# Tuning a minibinder against a molybdopterin-binding domain protein

The starting design is an 86-residue minibinder that rests its third and fourth helices against an oxidoreductase molybdopterin-binding domain-containing protein from Bacillales.

Starting design: GEVPTLSPKKGEPPSKEDLEAAKKFIKDPKLLEEFLKENVRSPEVVAALKKMAERYFRLKAEGFVFDDDTEDRMANYFLRIYLAGQ

Target, possibly one domain of the full protein: MEIAVYDEKIGSERLTADELAAIGPLHLSAAERVEGVSGRAVDFLQWYAAWRSRHGAEGQPMPKRLGVRAADEFEASVPWAQLERALLLYRQEDGQPLKKGYPLRLYVPDGSSDCLNVKSVVQIRFLYEGDPQEGADYGFRNEISPDQLRKREAK

Here is the predicted structure of the unmutated complex.
Amino acid sequence: MEIAVYDEKIGSERLTADELAAIGPLHLSAAERVEGVSGRAVDFLQWYAAWRSRHGAEGQPMPKRLGVRAADEFEASVPWAQLERALLLYRQEDGQPLKKGYPLRLYVPDGSSDCLNVKSVVQIRFLYEGDPQEGADYGFRNEISPDQLRKREAK
Amino acid sequence: GEVPTLSPKKGEPPSKEDLEAAKKFIKDPKLLEEFLKENVRSPEVVAALKKMAERYFRLKAEGFVFDDDTEDRMANYFLRIYLAGQ
Repeated sequence: MEIAVYDEKIGSERLTADELAAIGPLHLSAAERVEGVSGRAVDFLQWYAAWRSRHGAEGQPMPKRLGVRAADEFEASVPWAQLERALLLYRQEDGQPLKKGYPLRLYVPDGSSDCLNVKSVVQIRFLYEGDPQEGADYGFRNEISPDQLRKREAK
Repeated sequence: GEVPTLSPKKGEPPSKEDLEAAKKFIKDPKLLEEFLKENVRSPEVVAALKKMAERYFRLKAEGFVFDDDTEDRMANYFLRIYLAGQ
């Protein structure tokens, strides 16, 4: 299974989880950053810096948000400021493929919601547009979200 | 005919009972319809919860295999929609 990586200013690439992880220079156990979670991970920000360098794009502006999409169409959009300790989990600690969250899991320890810890990631996008005051967002592709329903509650 | 109840609480993780009930609703359109008739007044919430079930069946028909983690994610989101519409 491949993960699609897309950046509108840099390019696109399809990678297996192992190929993706090999780009990242900083590998760690997920337990170092996420209590109760084990497995082999790469630091997200250093991974992205290396991926940009791989495409000759070191001088390009940084994105404002990370977008991920899971195999079941769950999506999350994470402000760049929340990604300082983010990691991409790609294998179990014993080196086998993930039994849960295959092919790739995003963890955002400093994230504003546990829903940003996205399992079964199959698309990664880098977003340069958007309202700078907008926080993290997530959900299935529905017409209305829980936050929108709450904003309609004036009763 | 016993229709499961939902009792999610704002600011608390969903109970195992609520997660299991949400999974049943997502997987059983007749049970979901019975639940919605008695427990949800807002048409927008009804539509959103029905869309969760429709997504489940469409993805299954397309070959996606739901495991416990992906079912839990759908159930959790189902409960958040329900709670937001209370």

On binder helix 3, Arg55 and Arg58 form salt bridges with the target's Glu73. On helix 4, Arg73 pairs with the target's Asp72, while Met74 and Tyr77 lie against the target's Phe140. Further along, binder Ile81 and Ala84 cover the target's Pro146.

The structures and binding effects described here are a model's predictions, presumably sensible but never measured. Every mutation is in the binder, and each mutant is built on the running best and compared with it.

## p.Arg55Ala

The mutation p.Arg55Ala gives a predicted loss. Binder Arg55 pairs with the target's Glu73, lies against its Phe140 and hydrogen-bonds to its Arg141 backbone. Alanine lacks both charge and reach, which may be why the mutant cannot be placed reliably on the target.

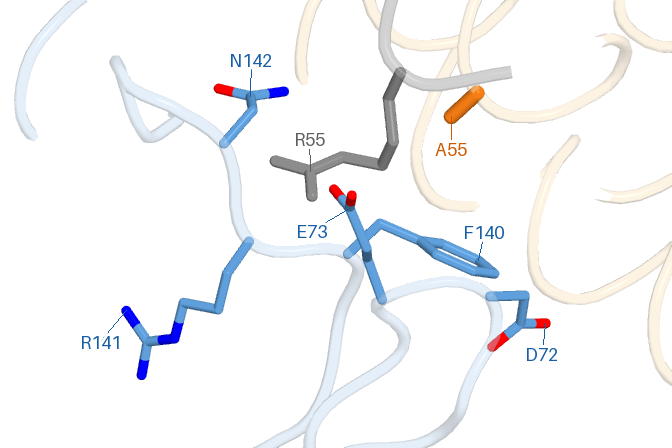
The p.Arg55Ala site, with the old side chain gray, the new one orange, and target residues including Glu73, Phe140 and Arg141 blue. The close-ups each come from a single predicted structure, whose polar contacts are dashed; only those that persist from model to model count as bonds in the text.

## p.Leu59His/p.Asp69Gln/p.Ala84His/p.Gln86Tyr

Together, p.Leu59His/p.Asp69Gln/p.Ala84His/p.Gln86Tyr bring a predicted loss, with an uncertain binding position. Binder Asp69 gives up the charge that pairs with target Lys119. Polar histidines replace Leu59, beside target Asp72 and Glu73, and Ala84, against target Pro146 and Leu149. Binder Gln86 has little contact to lose, but no single mutation can be blamed.

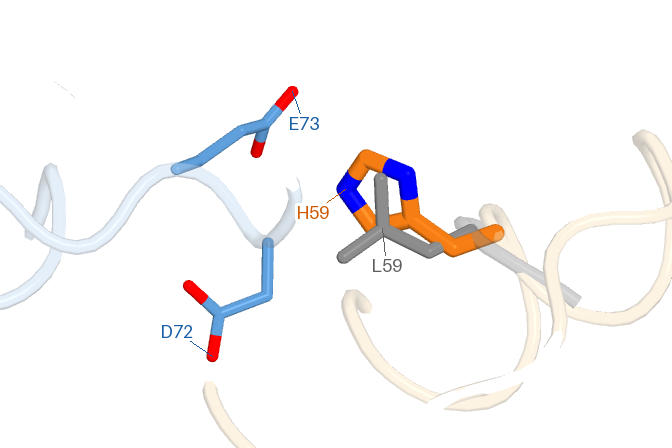
The p.Leu59His site near target Asp72 and Glu73, with the mutant overlaid on the earlier design's pose.

## p.Arg73Glu/p.Arg80Tyr

A predicted loss follows p.Arg73Glu/p.Arg80Tyr. Glutamate at binder position 73 would face the target's Asp72 with a like charge, and replacing binder Arg80 removes the side chain that hydrogen-bonds to target Tyr138. Either change could explain why no dependable complex emerges.

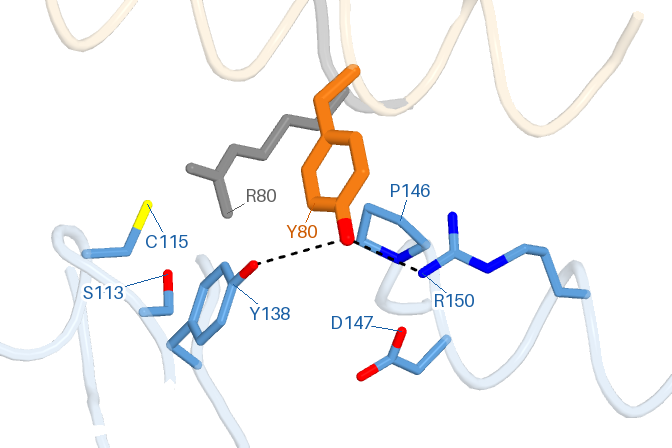
The p.Arg80Tyr site among target residues including Cys115, Tyr138 and Pro146.

## p.Arg58Lys/p.Phe64Arg/p.Ile81Ala/p.Gln86Ile

The mutant p.Arg58Lys/p.Phe64Arg/p.Ile81Ala/p.Gln86Ile shows a predicted loss, and its placement is unclear. Lysine keeps the charge facing target Glu73, but the binder gives up a ring against target Ala71 and Asp72 and most of a side chain against target Pro146. Poorer packing is a plausible cause, though the effects cannot be separated.

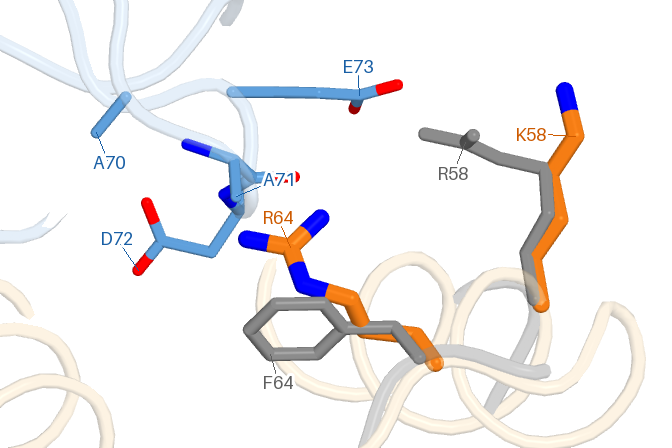
The p.Phe64Arg/p.Arg58Lys sites near target Ala71, Asp72 and Glu73, with the mutant overlaid on the earlier design's pose.

## p.Arg55Lys/p.Arg58Lys/p.Arg73Leu/p.Gln86Ile

For p.Arg55Lys/p.Arg58Lys/p.Arg73Leu/p.Gln86Ile, the result is a predicted loss, with no well-defined docking. Leucine cannot form a salt bridge with target Asp72, and lysines offer target Glu73 less hydrogen-bonding capacity than arginines do. This acidic patch may therefore be held less well. The starting design remains the running best.

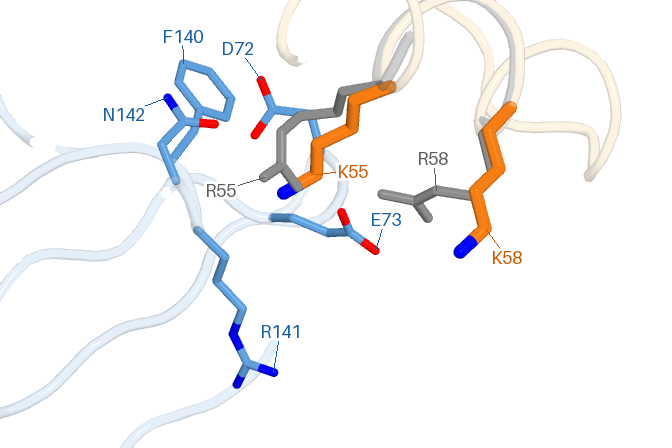
The p.Arg55Lys/p.Arg58Lys sites near target Asp72, Glu73 and Phe140, with the mutant overlaid on the earlier design's pose.

## p.Met74Tyr

The mutation p.Met74Tyr gives a large predicted gain. Methionine touches only the target's Phe140. Tyrosine keeps that contact, leans on target Asp72 and hydrogen-bonds to its backbone. A ring tipped with a hydroxyl seems well suited to a site where an aromatic side chain adjoins an accessible loop backbone. Elsewhere, binder Ile81 adds contacts with target Ser145 and Leu149. This mutant becomes the running best.

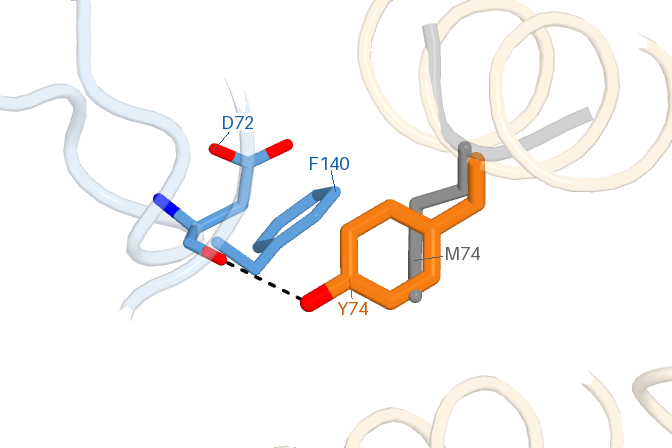
The p.Met74Tyr site with target Asp72 and Phe140.

## p.Glu44Gln/p.Arg73Tyr

The pair p.Glu44Gln/p.Arg73Tyr produces a predicted loss. Binder position 44 loses its salt bridge to target Arg152, and position 73 its bridge to target Asp72. The new tyrosine lies against target Phe74, Cys115 and Lys119 and hydrogen-bonds to the Cys115 backbone, but binder Leu59 leaves the acidic patch. New salt bridges from binder Asp67 and Asp69 apparently do not compensate.

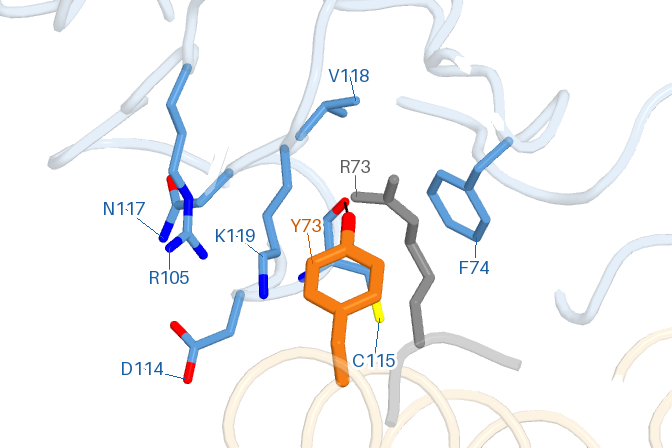
The p.Arg73Tyr site among target residues including Phe74, Cys115 and Lys119.

## p.Arg41Lys/p.Ser42Asp

A predicted gain follows p.Arg41Lys/p.Ser42Asp. Neither original loop residue holds a steady contact with the target, nor does the new Lys41. Binder Asp42, however, forms a salt bridge with target Arg152, despite the like charge of target Glu153 nearby. That bridge is a plausible contributor, although neither mutation is tested alone. Both enter the running best.

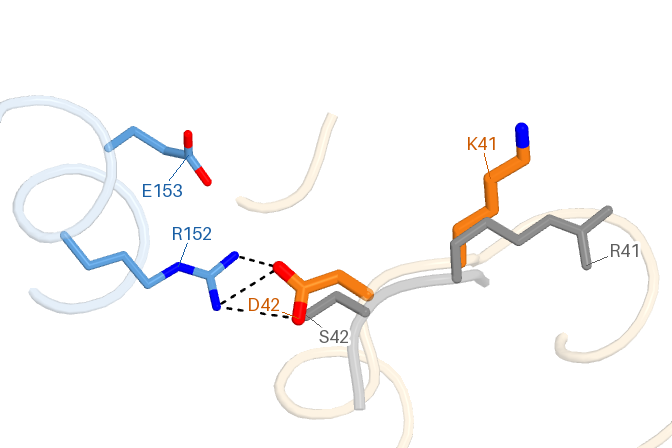
The p.Ser42Asp/p.Arg41Lys sites with target Arg152 and Glu153.

## p.Phe64Tyr/p.Ile81Ala

Combining p.Phe64Tyr/p.Ile81Ala causes a large predicted loss and leaves the binding position unresolved. Tyrosine preserves the ring that faces target Ala71 and Asp72, whereas alanine is probably too short to replace isoleucine across target Ser145, Pro146 and Leu149. The truncation is chemically the more suspect change, but this pair does not isolate it.

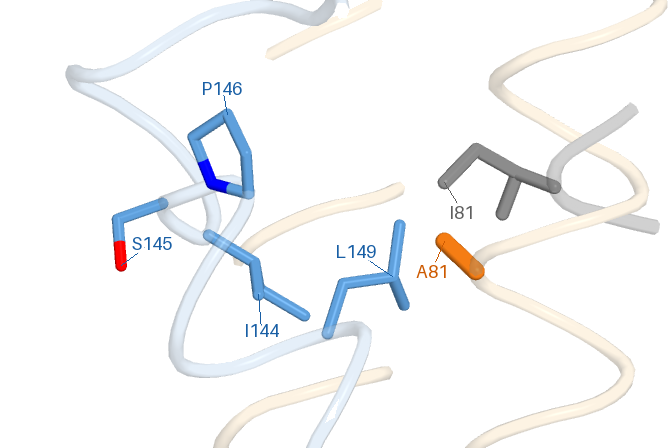
The p.Ile81Ala site with target Ile144, Ser145, Pro146 and Leu149.

## p.Gly85Val

On its own, p.Gly85Val yields a large predicted loss. Glycine makes no lasting contact, while valine reaches target Leu149 and Glu153. Meanwhile, binder Ile81, one helical turn away, loses its hold on target Ser145 and Leu149. The two branched side chains may compete for the same surface, so a new contact need not mean a better interface.

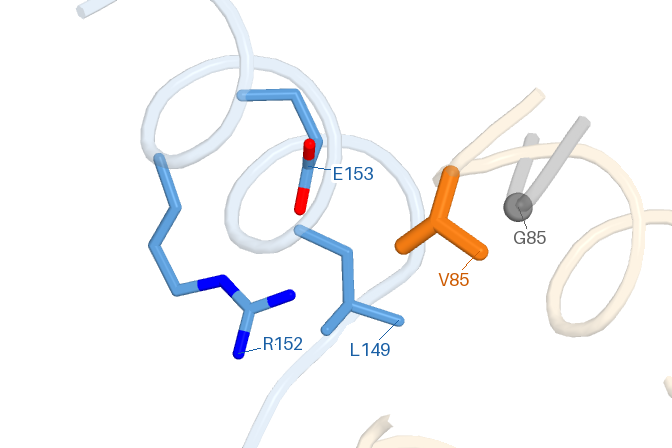
The p.Gly85Val site with target Leu149, Arg152 and Glu153.

## p.Phe64Tyr/p.Thr70Ser/p.Ile81Leu/p.Gly85Val

Together, p.Phe64Tyr/p.Thr70Ser/p.Ile81Leu/p.Gly85Val bring a predicted gain, and all four join the running best. Binder Tyr64 keeps phenylalanine's contacts with target Ala71 and Asp72, and Ser70 hydrogen-bonds to that aspartate where threonine merely rests against it. Binder Leu81 touches only target Pro146, while Val85 just grazes target Arg152.

Valine is thus tolerated here despite its cost alone, perhaps because its neighbor is now leucine or because the other mutations outweigh it. No single change can take the credit.

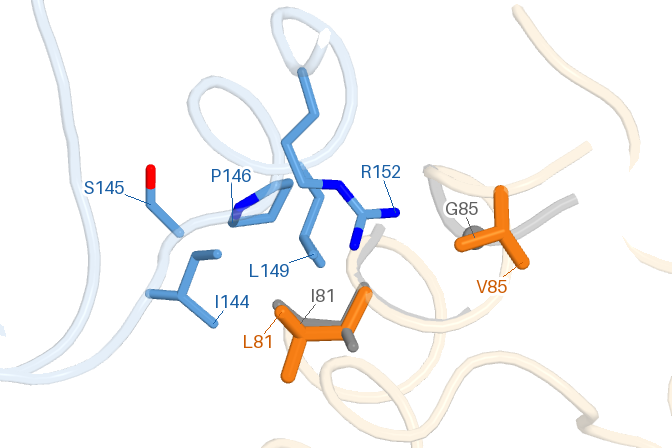
The p.Ile81Leu/p.Gly85Val sites among target residues including Pro146, Leu149 and Arg152.

## p.Arg58Asn/p.Tyr64Lys

The mutant p.Arg58Asn/p.Tyr64Lys shows a large predicted loss and cannot be positioned with confidence. Short, neutral asparagine cannot reproduce the salt bridge to target Glu73, and flexible lysine offers no flat ring to target Ala71 and Asp72. Either or both may matter.

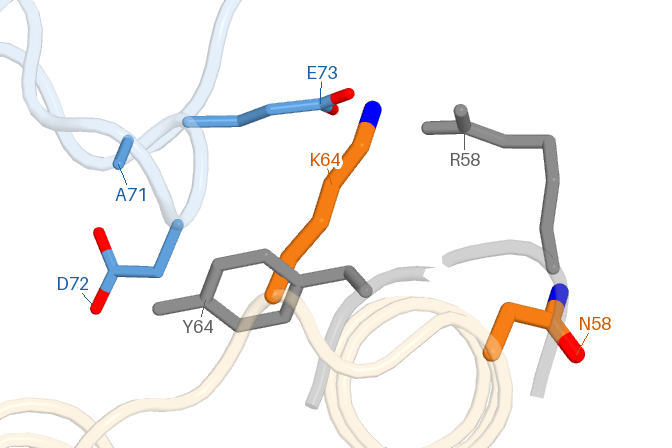
The p.Tyr64Lys/p.Arg58Asn sites with target Ala71, Asp72 and Glu73.

## p.Val85Tyr

With p.Val85Tyr comes a predicted loss. Valine brushes target Arg152 and tyrosine brushes target Leu149, so the larger ring adds little. Farther away, binder Lys51 and Arg55 let go of target Glu143 and touch target Asn142 and Glu73, respectively. This rearrangement may contribute, as the local contacts do not explain the result.

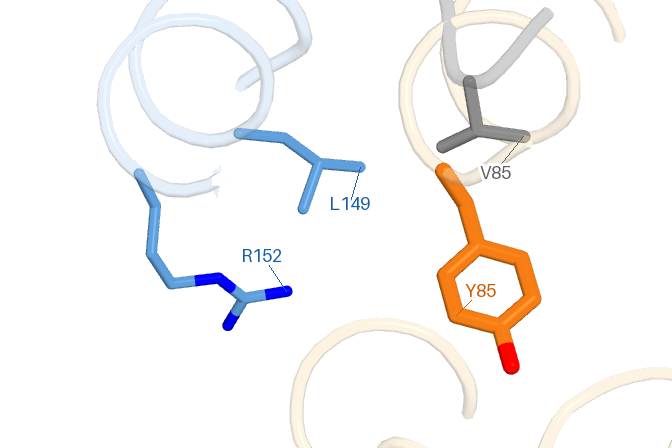
The p.Val85Tyr site with target Leu149 and Arg152.

## p.Asp42Asn/p.Leu59Ile/p.Arg73Lys/p.Arg80Pro

For p.Asp42Asn/p.Leu59Ile/p.Arg73Lys/p.Arg80Pro, the outcome is a large predicted loss, without a trustworthy complex. Asparagine removes a charge facing target Arg152, while isoleucine and lysine reshape the side chains beside target Asp72. Proline replaces an arginine that spans target Cys115, Tyr138 and Pro146 and, lacking a backbone amide hydrogen, may also distort binder helix 4. Their separate shares are unknown.

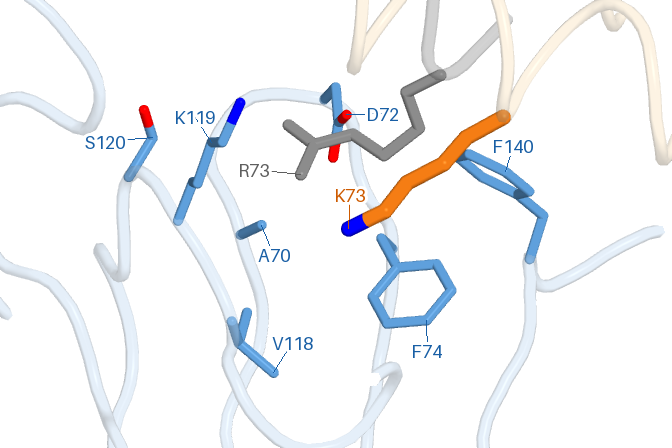
The p.Arg73Lys site among target residues including Asp72, Phe74 and Lys119.

## p.Val45Met

A large predicted loss follows p.Val45Met. Both side chains touch target Leu149, but distant contacts change. Binder Asp69 stops packing against target Lys100, binder Arg73 loses its hydrogen bond to the target's Lys119 backbone, and binder Tyr77 leaves target Tyr138. Other contacts appear, suggesting that the longer methionine shifts how the binder sits.

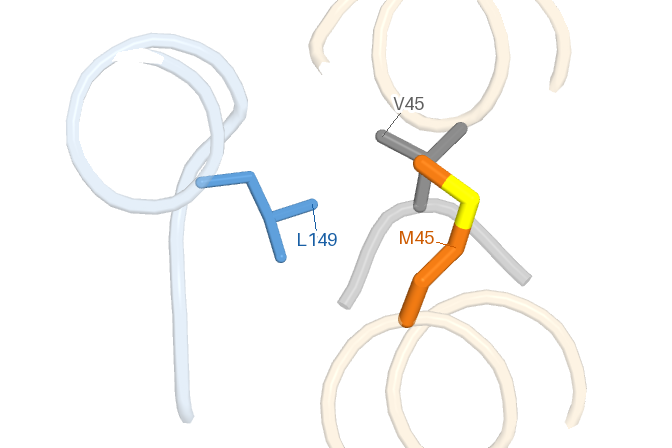
The p.Val45Met site with target Leu149.

## p.Arg55Lys

The mutation p.Arg55Lys gives a large predicted loss. In the running best, binder Arg55 lies against target Phe140 and pairs with target Glu143. Lysine retains the aromatic contact but pairs with target Glu73 instead, and binder Arg80 no longer packs against target Tyr138. Because alanine also brings a predicted loss here, arginine's reach and flat guanidinium group probably matter beyond its charge.

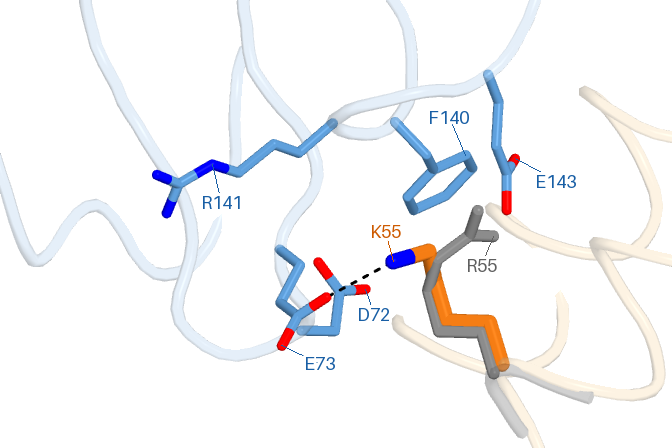
The p.Arg55Lys site among target residues including Glu73, Phe140 and Glu143.

## The best design and what the target favors

The overall best carries p.Arg41Lys/p.Ser42Asp/p.Phe64Tyr/p.Thr70Ser/p.Met74Tyr/p.Ile81Leu/p.Gly85Val. It shows a large predicted gain over the start, with a confidently modelled interface.

Final design: GEVPTLSPKKGEPPSKEDLEAAKKFIKDPKLLEEFLKENVKDPEVVAALKKMAERYFRLKAEGYVFDDDSEDRYANYFLRLYLAVQ

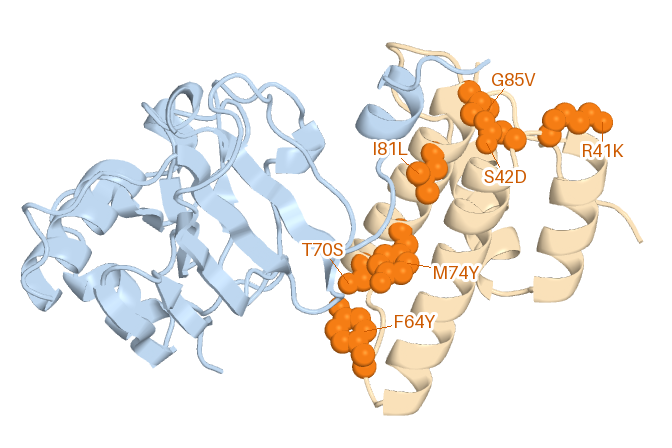
The final complex, with the target pale blue, the binder pale orange, and side chains that differ from the start as orange spheres.

The predictions favor a binder that covers the target's Phe140 while meeting the nearby acidic residues with positive charges and hydrogen bonds. The clearest evidence supports tyrosine at binder position 74 and arginine at 55. Binder Arg58 and Arg73 pair with target Glu73 and Asp72, an aromatic ring at 64 and serine at 70 flank that aspartate, and binder Arg80 holds target Tyr138. Support for these comes only from combined mutations. Binder Tyr77, never varied, spans target Tyr138 to Phe140.

At the edges, the favored design sets acidic residues at binder positions 42 and 44 against target Arg152, and at 69 against target Lys100 and Lys119. The target's Pro146 and Leu149 take fitted nonpolar side chains: valine at binder position 45, leucine or isoleucine at 81, and alanine at 84.

The predictions disfavor replacing the interface arginines, even with lysine at 55, and lengthening position 45 to methionine. Mutants with a positive charge at 64 or alanine at 81 also fare poorly. Added bulk at 85 calls for caution, since tyrosine brings a predicted loss and valine appears in a predicted gain only alongside other mutations.